# A nanobody against a Glaciecola phosphate-binding protein

A phenylalanine sits on a surface helix of our target, the phosphate ABC transporter substrate-binding protein from Glaciecola sp. Its ring and the neighboring loops form the site we will explore with a 117-residue nanobody. All structures and outcomes here come from computer prediction, and none has been measured at the bench.

Target sequence: MPLVLAVHQDNEISSLDKKDVIDIYMGRYSTFPNGQIAKPVDFPTNSIERTTFYQALVGKTERKINAYWSRLLFSGRATPPLEASSKQAVIDLLGESTLIYIHKGDITKEMKIVYQL

Starting nanobody: QVQLVESGGGLVQAGGSLRLSCAASGITFSNKLMAWYRQDPGKQRALVARIYNEYIIDYDDSVKGRFTISRDNAKNTVHLQMNSLKPEDTAVYYCNALLLYEGENYWGQGTQVTVSS

Co-folded model of the target and the binder:
């Protein structure tokens, strides 16, 4: 089942391209393209959703993503995505500023798909 | 109101071990970096260890291999296991929370660690 990127239905953003998703999740930009704050959410470490997401998005293992963030976070260059404790926590963190990834079959009425992996 | 309360300090002989604990309250839905610092009288606080999650951890070179930082998100606590203690580890140890999105730092009151030769 494919992963999709979603925002809250009330978010003004209706679509993102792959570069936008990479820029937000890898900490290059703290905003959506319209200038609004973007707060990316990650699934728990070692979850199938997280492993699948980073492989599809940037072709990297989770270990390489952890190494990337160790460098950027501790040098003060960027803030990692907010790590959720479960799939339900990802759903519960959905707000006007958040960007999540999730399996298409788990999309709720409060979510709007903005990119398909 | 964010509060950090340290415990576990005390007097120990060189080569011994101590385990410091820090209980955090008043932090909800926060992307945070937890840390231990230590301070000798008349000197600036120095970083000992920082933890974002179990895979993203930083240690000062002087404590690598002897100290282990860990975090229990369910109990909202952070710990510092200090092994093979040396007299130069004698200091007041402070728990620190950096709320990454807010840019706010919070500090505990400190706990004294004294290592006798």
């Amino acid at each position: 089942m494919p992963l999709v990127l979603a925002v809250h239905q009330d978010n003004e953003i209706s679509s993102l391209d792959k570069k936008d998703v990479i820029d937000i999740y890898m900490g290059r930009y703290s905003t959506f393209p319209n200038g609004q704050i973007a707060k990316p959410v990650d699934f728990p470490t070692n979850s199938i959703e997280r492993t699948t997401f980073y492989q599809a998005l940037v072709g990297k293992t989770e270990r390489k993503i952890n190494a990337y963030w160790s460098r950027l976070l501790f040098s003060g260059r960027a803030t990692p995505p907010l790590e959720a404790s479960s799939k339900q926590a990802v759903i519960d963190l959905l707000g006007e500023s958040t960007l999540i990834y999730i399996h298409k079959g788990d999309i709720t009425k409060e979510m709007k798909i903005v990119y398909q992996l | 109101q964010v509060q950090l309360v340290e415990s576990g300090g005390g007097l120990v002989q060189a080569g011994g071990s101590l385990r410091l604990s820090c209980a955090a309250s008043g932090i909800t839905f926060s992307n945070k970096l937890m840390a231990w610092y230590r301070q000798d009288p008349g000197k600036q606080r120095a970083l000992v260890a920082r933890i974002y999650n179990e895979y993203i951890i930083d240690y000062d070179d002087s404590v690598k291999g002897r100290f282990t930082i860990s975090r229990d998100n369910a109990k909202n606590t952070v710990h510092l296991q200090m092994n093979s203690l040396k007299p130069e580890d004698t200091a007041v140890y402070y728990c620190n929370a950096l709320l990454l999105y807010e840019g706010e730092n919070y500090w505990g009151q400190g706990t004294q660690v004294t290592v006798s030769s």

Numbering runs sequentially along each chain, with no antibody numbering scheme. Every edit is made in the binder, on the best design so far, and is judged against that design.

## CDR1 and CDR2 beside the proline-rich loop

Q: Is predicted binding to the target diminished in the S30Y design?

A: No, it is enhanced. The binder's Ser30, in CDR1, has no steady partner, whereas tyrosine reaches Ser85 in the target's proline-rich loop. The larger side chain probably covers surface that serine leaves unused. We carry S30Y forward.

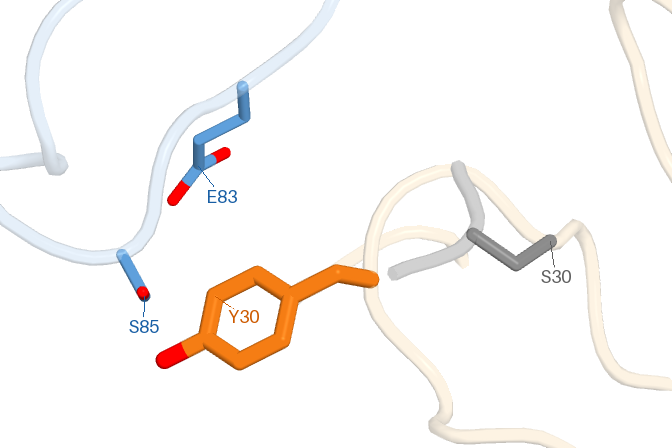
S30Y near the target's Glu83 and Ser85, with the old binder laid onto the new pose; in the close-ups the old side chain is gray, the new one orange and target residues blue. In every panel, a dashed line is a polar contact in that particular model; the text counts only contacts that most of the models share.

Q: Is the N53L design predicted to bind more tightly than the best design so far?

A: No, modelled binding is far weaker. Asn53 in CDR2 only grazes the target's Thr45 and Glu83, yet with leucine no reliable complex emerges. Such light contacts hardly explain the loss, though a greasy side chain may be ill suited to these polar neighbors.

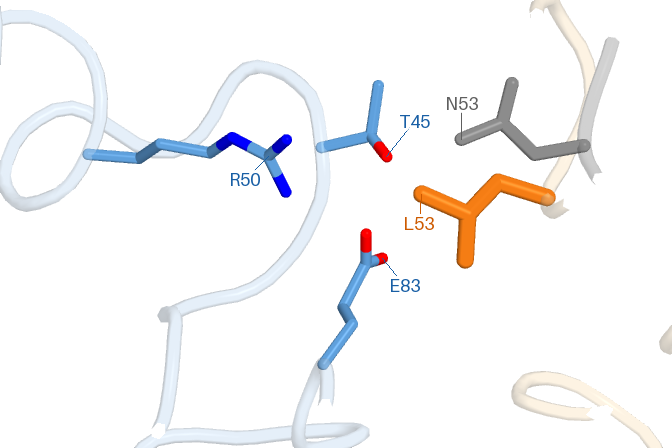
N53L with the target's Thr45, Arg50 and Glu83.

Q: Is predicted binding better after Y52S, or not?

A: Not better, and in fact much worse. The ring of Tyr52 in CDR2 rests against the target's Leu73 and Pro80, joining helix to loop. With serine, the binder cannot be placed with confidence. Presumably so short a side chain leaves this nonpolar patch uncovered.

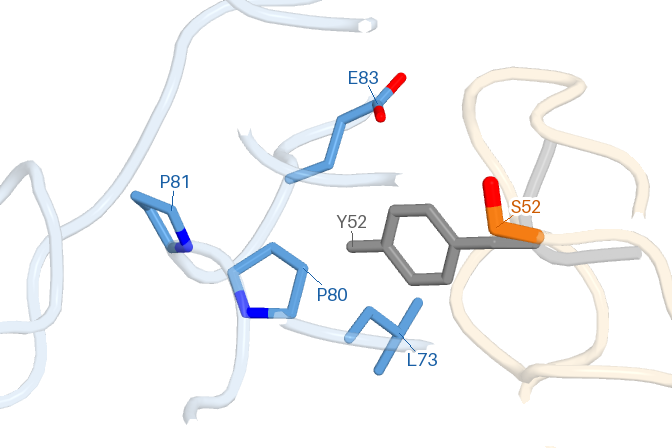
Y52S laid onto the earlier design's pose, with the target's Leu73, Pro80, Pro81 and Glu83.

## CDR3 along the loop's backbone

Q: Suppose we try Y101R. Is it worth it?

A: Not for binding, where little change is expected. Tyr101 lies against the target's Thr79 and Leu82 and hydrogen-bonds to the backbone of Pro80 and Leu82. Arginine keeps only the bond to Pro80, which suggests that the ring's other contacts are dispensable. Tyr101 stays.

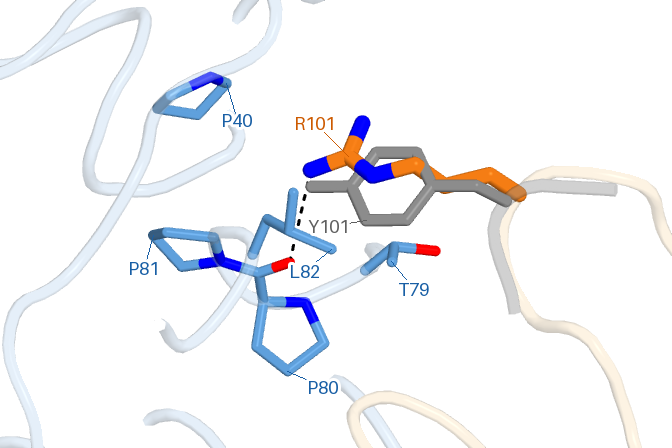
Y101R with the target's Pro40, Thr79, Pro80, Pro81 and Leu82.

## Along the helix

Q: A colleague thinks the Y55T design binds more poorly than the best design so far. Does the prediction agree?

A: Yes, by a wide margin. Tyr55 in CDR2 spans the target's Thr45, on a loop, and Asn66, on the helix, and hydrogen-bonds to Asn46. Threonine offers just a hydrogen bond to Asn66. Neither that bond nor a new contact from the binder's Tyr30 to the target's Glu83 seems to replace the broad ring.

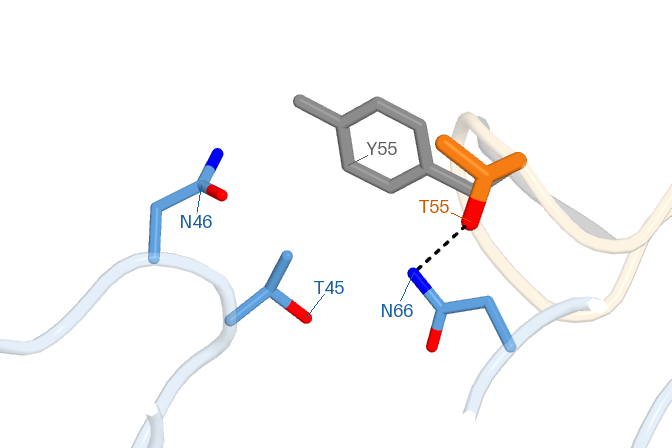
Y55T with the target's Thr45, Asn46 and Asn66.

Q: Does L33I compromise predicted binding?

A: Yes, it does. Leu33 in CDR1 touches the target's Phe74, the phenylalanine we began with. Isoleucine touches both Phe74 and Leu73, and the binder's Leu100 gains the target's Pro80, so the contacts do not explain the decline. Branching closer to the backbone may fit less comfortably here.

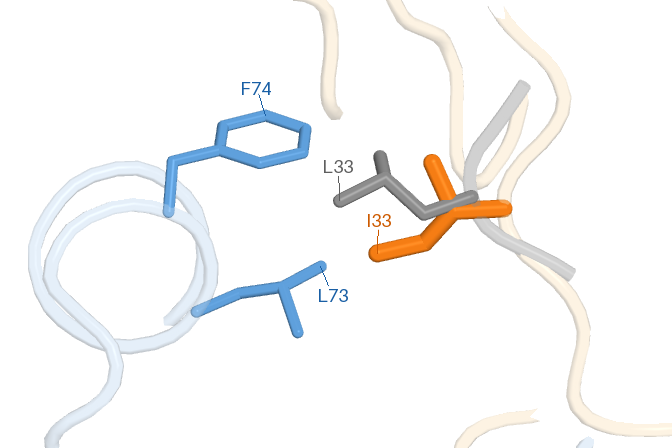
L33I with the target's Leu73 and Phe74.

Q: Is modelled binding diminished in the I56T design?

A: Yes, sharply. Ile56 in CDR2 lies along the helix, against the target's Asn66, Ser70 and Phe74. Threonine is similarly branched but smaller and more polar, and it yields no trustworthy pose. This face of the helix appears to need nonpolar bulk.

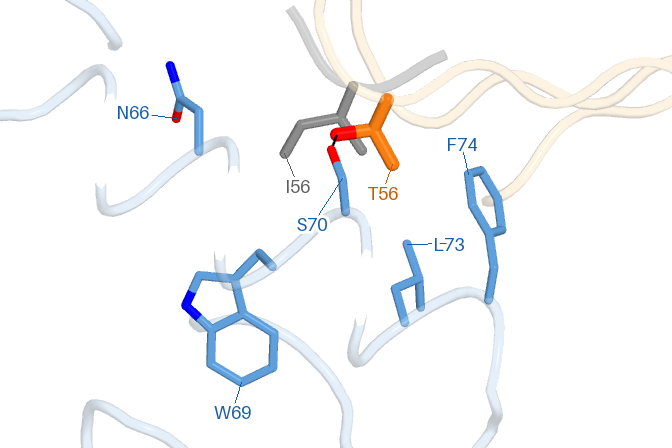
I56T with the target's Asn66, Trp69, Ser70, Leu73 and Phe74.

## Polar positions in CDR1 and CDR2

Q: Should we expect the N31F design to bind more tightly than the best design so far?

A: No, predicted binding is much weaker. Asn31 in CDR1 nestles against the target's Leu82 and Glu83 and hydrogen-bonds to the Glu83 backbone. With phenylalanine, no convincing arrangement is found. The ring cannot make that bond and may be too bulky so close to the loop.

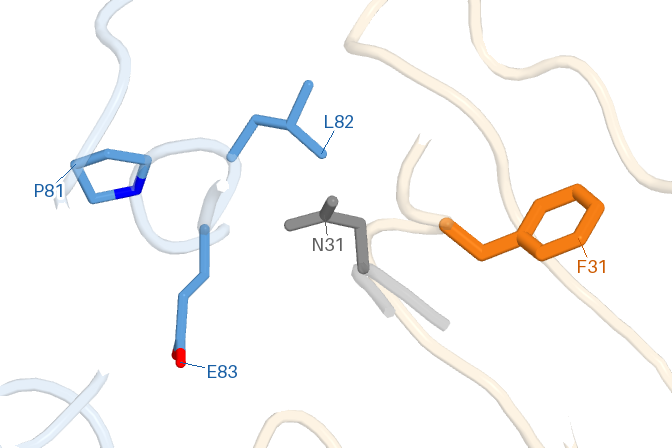
N31F with the target's Pro81, Leu82 and Glu83.

Q: Does D58N improve computed binding, or not?

A: It does not; the prediction is worse. Asp58 in CDR2 touches the target's Phe74. Asparagine keeps that contact and adds a hydrogen bond to the target's Ser70 backbone, but other contacts shift.

The binder's Tyr30 trades Ser85 for a backbone bond to Glu83, its Arg50 loses Phe74, and its Tyr52 loses Leu73, while its Leu33 gains Leu73 and its Leu47 gains Phe74. Removing the charge may unsettle the binder's Arg50, although no single cause stands out.

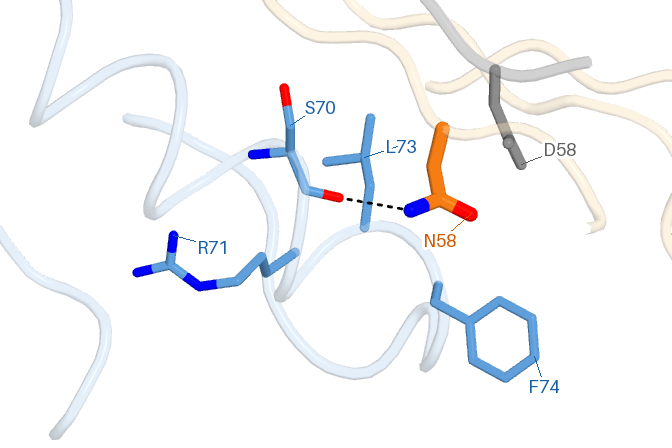
D58N with the target's Ser70, Arg71, Leu73 and Phe74.

Q: What about E54G? Is it worth making?

A: Probably not, as binding is predicted to fall steeply. Glu54 in CDR2 merely brushes the target's Thr45, yet glycine leaves the binder's placement uncertain. That one contact is a poor explanation. Glycine's flexibility might loosen the turn that presents the neighboring side chains.

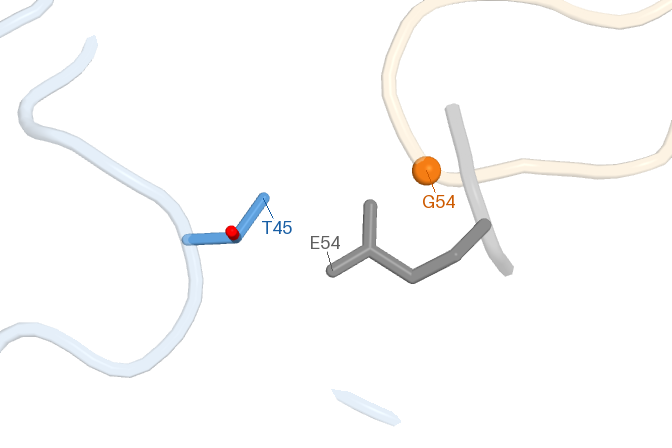
E54G laid onto the earlier design's pose, with the target's Thr45.

## Facing the two target loops

Q: Is my colleague right to expect poorer binding from Y52H than from the best design so far?

A: Yes, the prediction sides with your colleague. Histidine keeps the target's Pro80, touches Glu83 and hydrogen-bonds to the Pro81 backbone, but gives up tyrosine's contact with Leu73.

Elsewhere, the binder's Leu33 picks up Leu73 and Pro80 and its Leu47 picks up Phe74, while its Tyr30, Arg50 and Ile56 lose Ser85, Phe74 and Ser70, respectively. A smaller, more polar ring seems to bridge helix and loop less well.

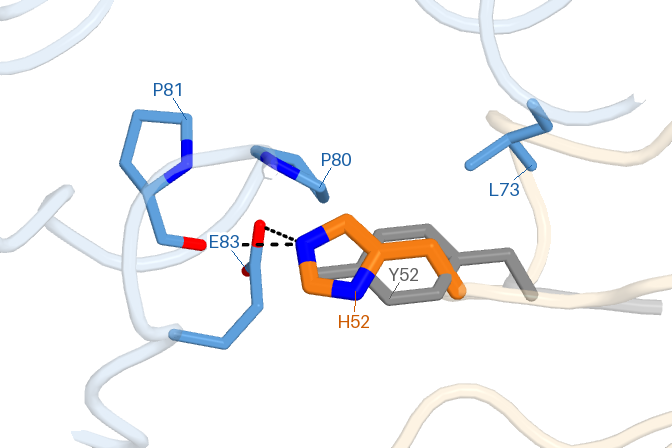
Y52H with the target's Leu73, Pro80, Pro81 and Glu83.

Q: Tell me, is N31D expected to compromise binding?

A: Yes, modelled binding suffers. Aspartate still touches the target's Leu82 but loses asparagine's contact and backbone bond with Glu83, although the binder's Asn53 gains a hydrogen bond to that glutamate. With size nearly unchanged, the likely trouble is a negative charge beside an acidic residue.

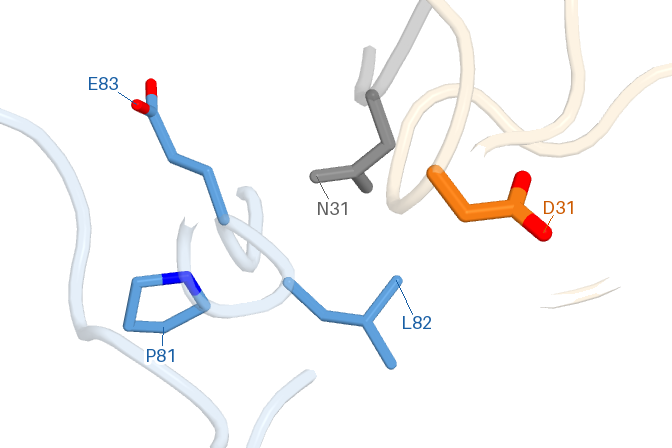
N31D with the target's Pro81, Leu82 and Glu83.

Q: Is predicted binding diminished in the Y52D design?

A: Yes, greatly. Where tyrosine covers the target's Leu73 and Pro80, aspartate gives no dependable complex. It is short, like serine, and it would also bring a charge to a nonpolar patch near the target's Glu83.

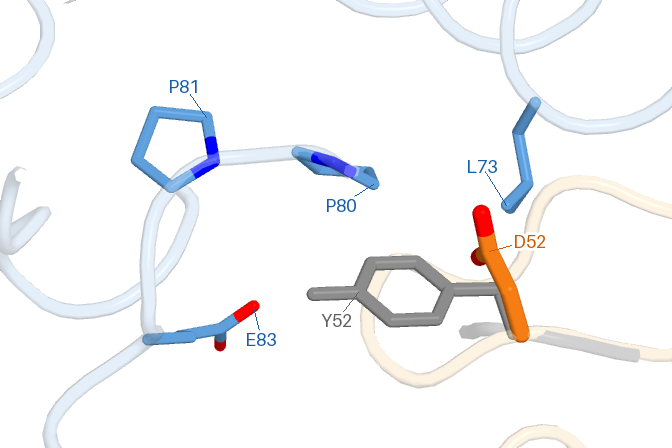
Y52D laid onto the earlier design's pose, with the target's Leu73, Pro80, Pro81 and Glu83.

Q: Does the Y55G design bind more tightly, in the prediction, than the best design so far?

A: No, it is predicted to bind more weakly. Glycine gives up tyrosine's hold on the target's Thr45, Asn46 and Asn66, and only skims Asn66 and Ser70. The binder's Tyr30 gains Glu83, but its Arg50 loses a hydrogen bond to the Phe74 backbone. Again the missing ring is the likely cause, though the contacts leave it unclear why glycine costs less than threonine.

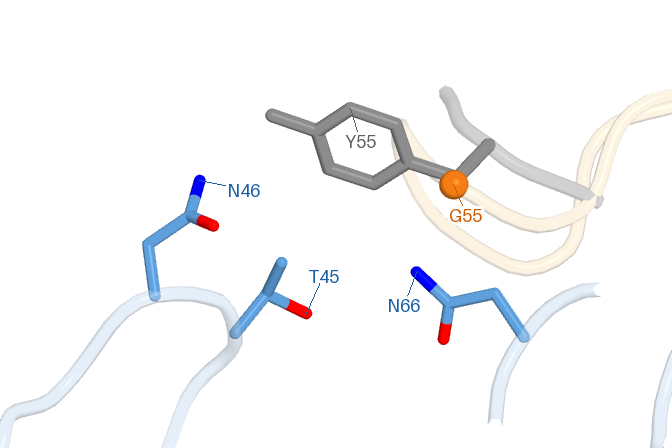
Y55G with the target's Thr45, Asn46 and Asn66.

Q: Is computed binding better after Y52F, or not?

A: Better, yes. Phenylalanine covers the target's Leu73 and Pro80 just as tyrosine does. The binder's Asn53 gains a hydrogen bond to Glu83, while its Asn31 loses the bond to that residue's backbone. Taken with serine, histidine and aspartate, this suggests that the patch prefers a large nonpolar ring and has little use for the hydroxyl. We carry Y52F forward alongside S30Y.

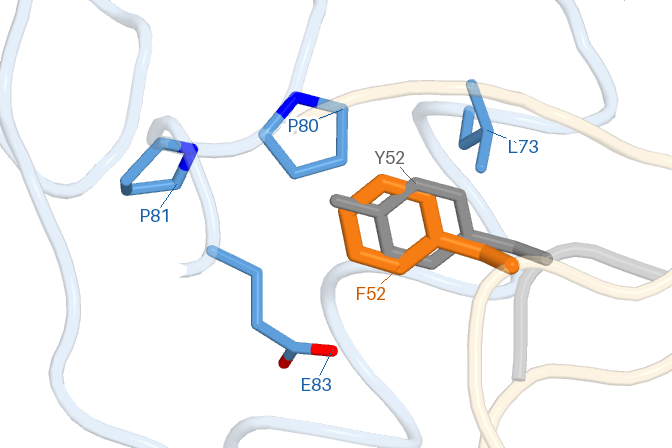
Y52F with the target's Leu73, Pro80, Pro81 and Glu83.

Q: And Y55F, is that worth it?

A: Not for binding, which is predicted to stay about the same. Phenylalanine retains the contacts with the target's Thr45, Asn46 and Asn66. The hydrogen bond to Asn46 disappears, as does one from the binder's Glu54 to Thr45, at no evident cost. The ring therefore seems to matter more than its hydroxyl. Tyr55 stays.

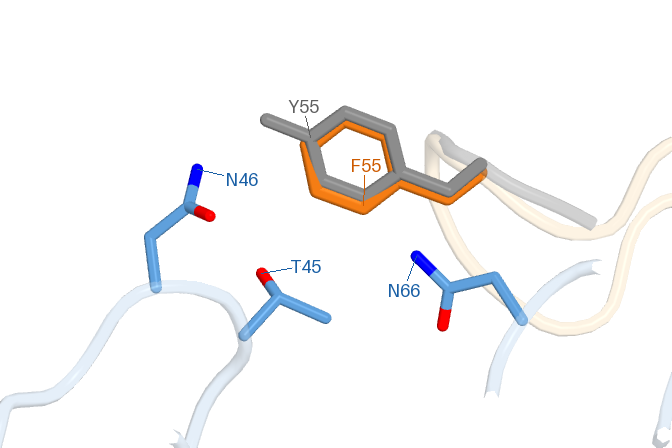
Y55F with the target's Thr45, Asn46 and Asn66.

## The whole interface

The best design overall is S30Y+Y52F. It is predicted to bind far better than the starting nanobody, with moderate confidence in the modelled interface. In this complex, Tyr30 lies against the target's Glu83, Ala84 and Leu93, so its exact partners vary between models.

Final nanobody: QVQLVESGGGLVQAGGSLRLSCAASGITFYNKLMAWYRQDPGKQRALVARIFNEYIIDYDDSVKGRFTISRDNAKNTVHLQMNSLKPEDTAVYYCNALLLYEGENYWGQGTQVTVSS

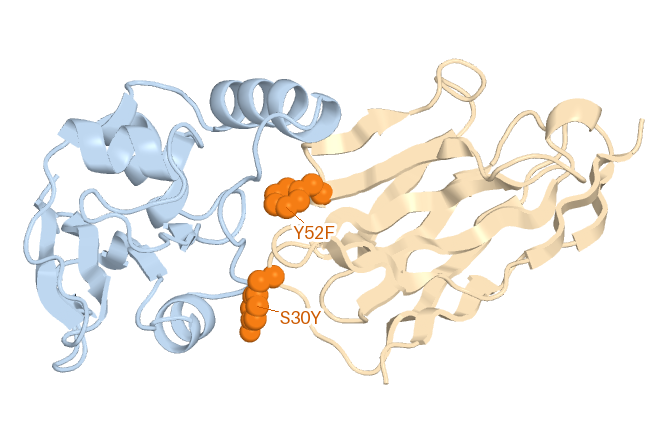
The whole final complex, with the target in pale blue, the binder in pale orange and the side chains that differ from the start as orange spheres.

What does this target want from a binder? The predictions favor nonpolar cover for its helix and the adjoining proline: Phe52 over the target's Leu73 and Pro80, and Ile56 and Leu33 against its Phe74, with the binder's Arg50 and Asp58 alongside. They also favor a tyrosine at binder position 30 and an aromatic ring at 55, either tyrosine or phenylalanine. Position 101 accepts tyrosine or arginine.

Near the target's Glu83 and Thr45, the predictions favor keeping the binder's polar Asn31, Asn53 and Glu54. They count against small or charged replacements for the ring at 52, small residues at 55, threonine at 56, an acid or a bulky ring at 31, leucine at 53 and glycine at 54. Even isoleucine at 33 and asparagine at 58 are disfavored, although each adds a contact with the target.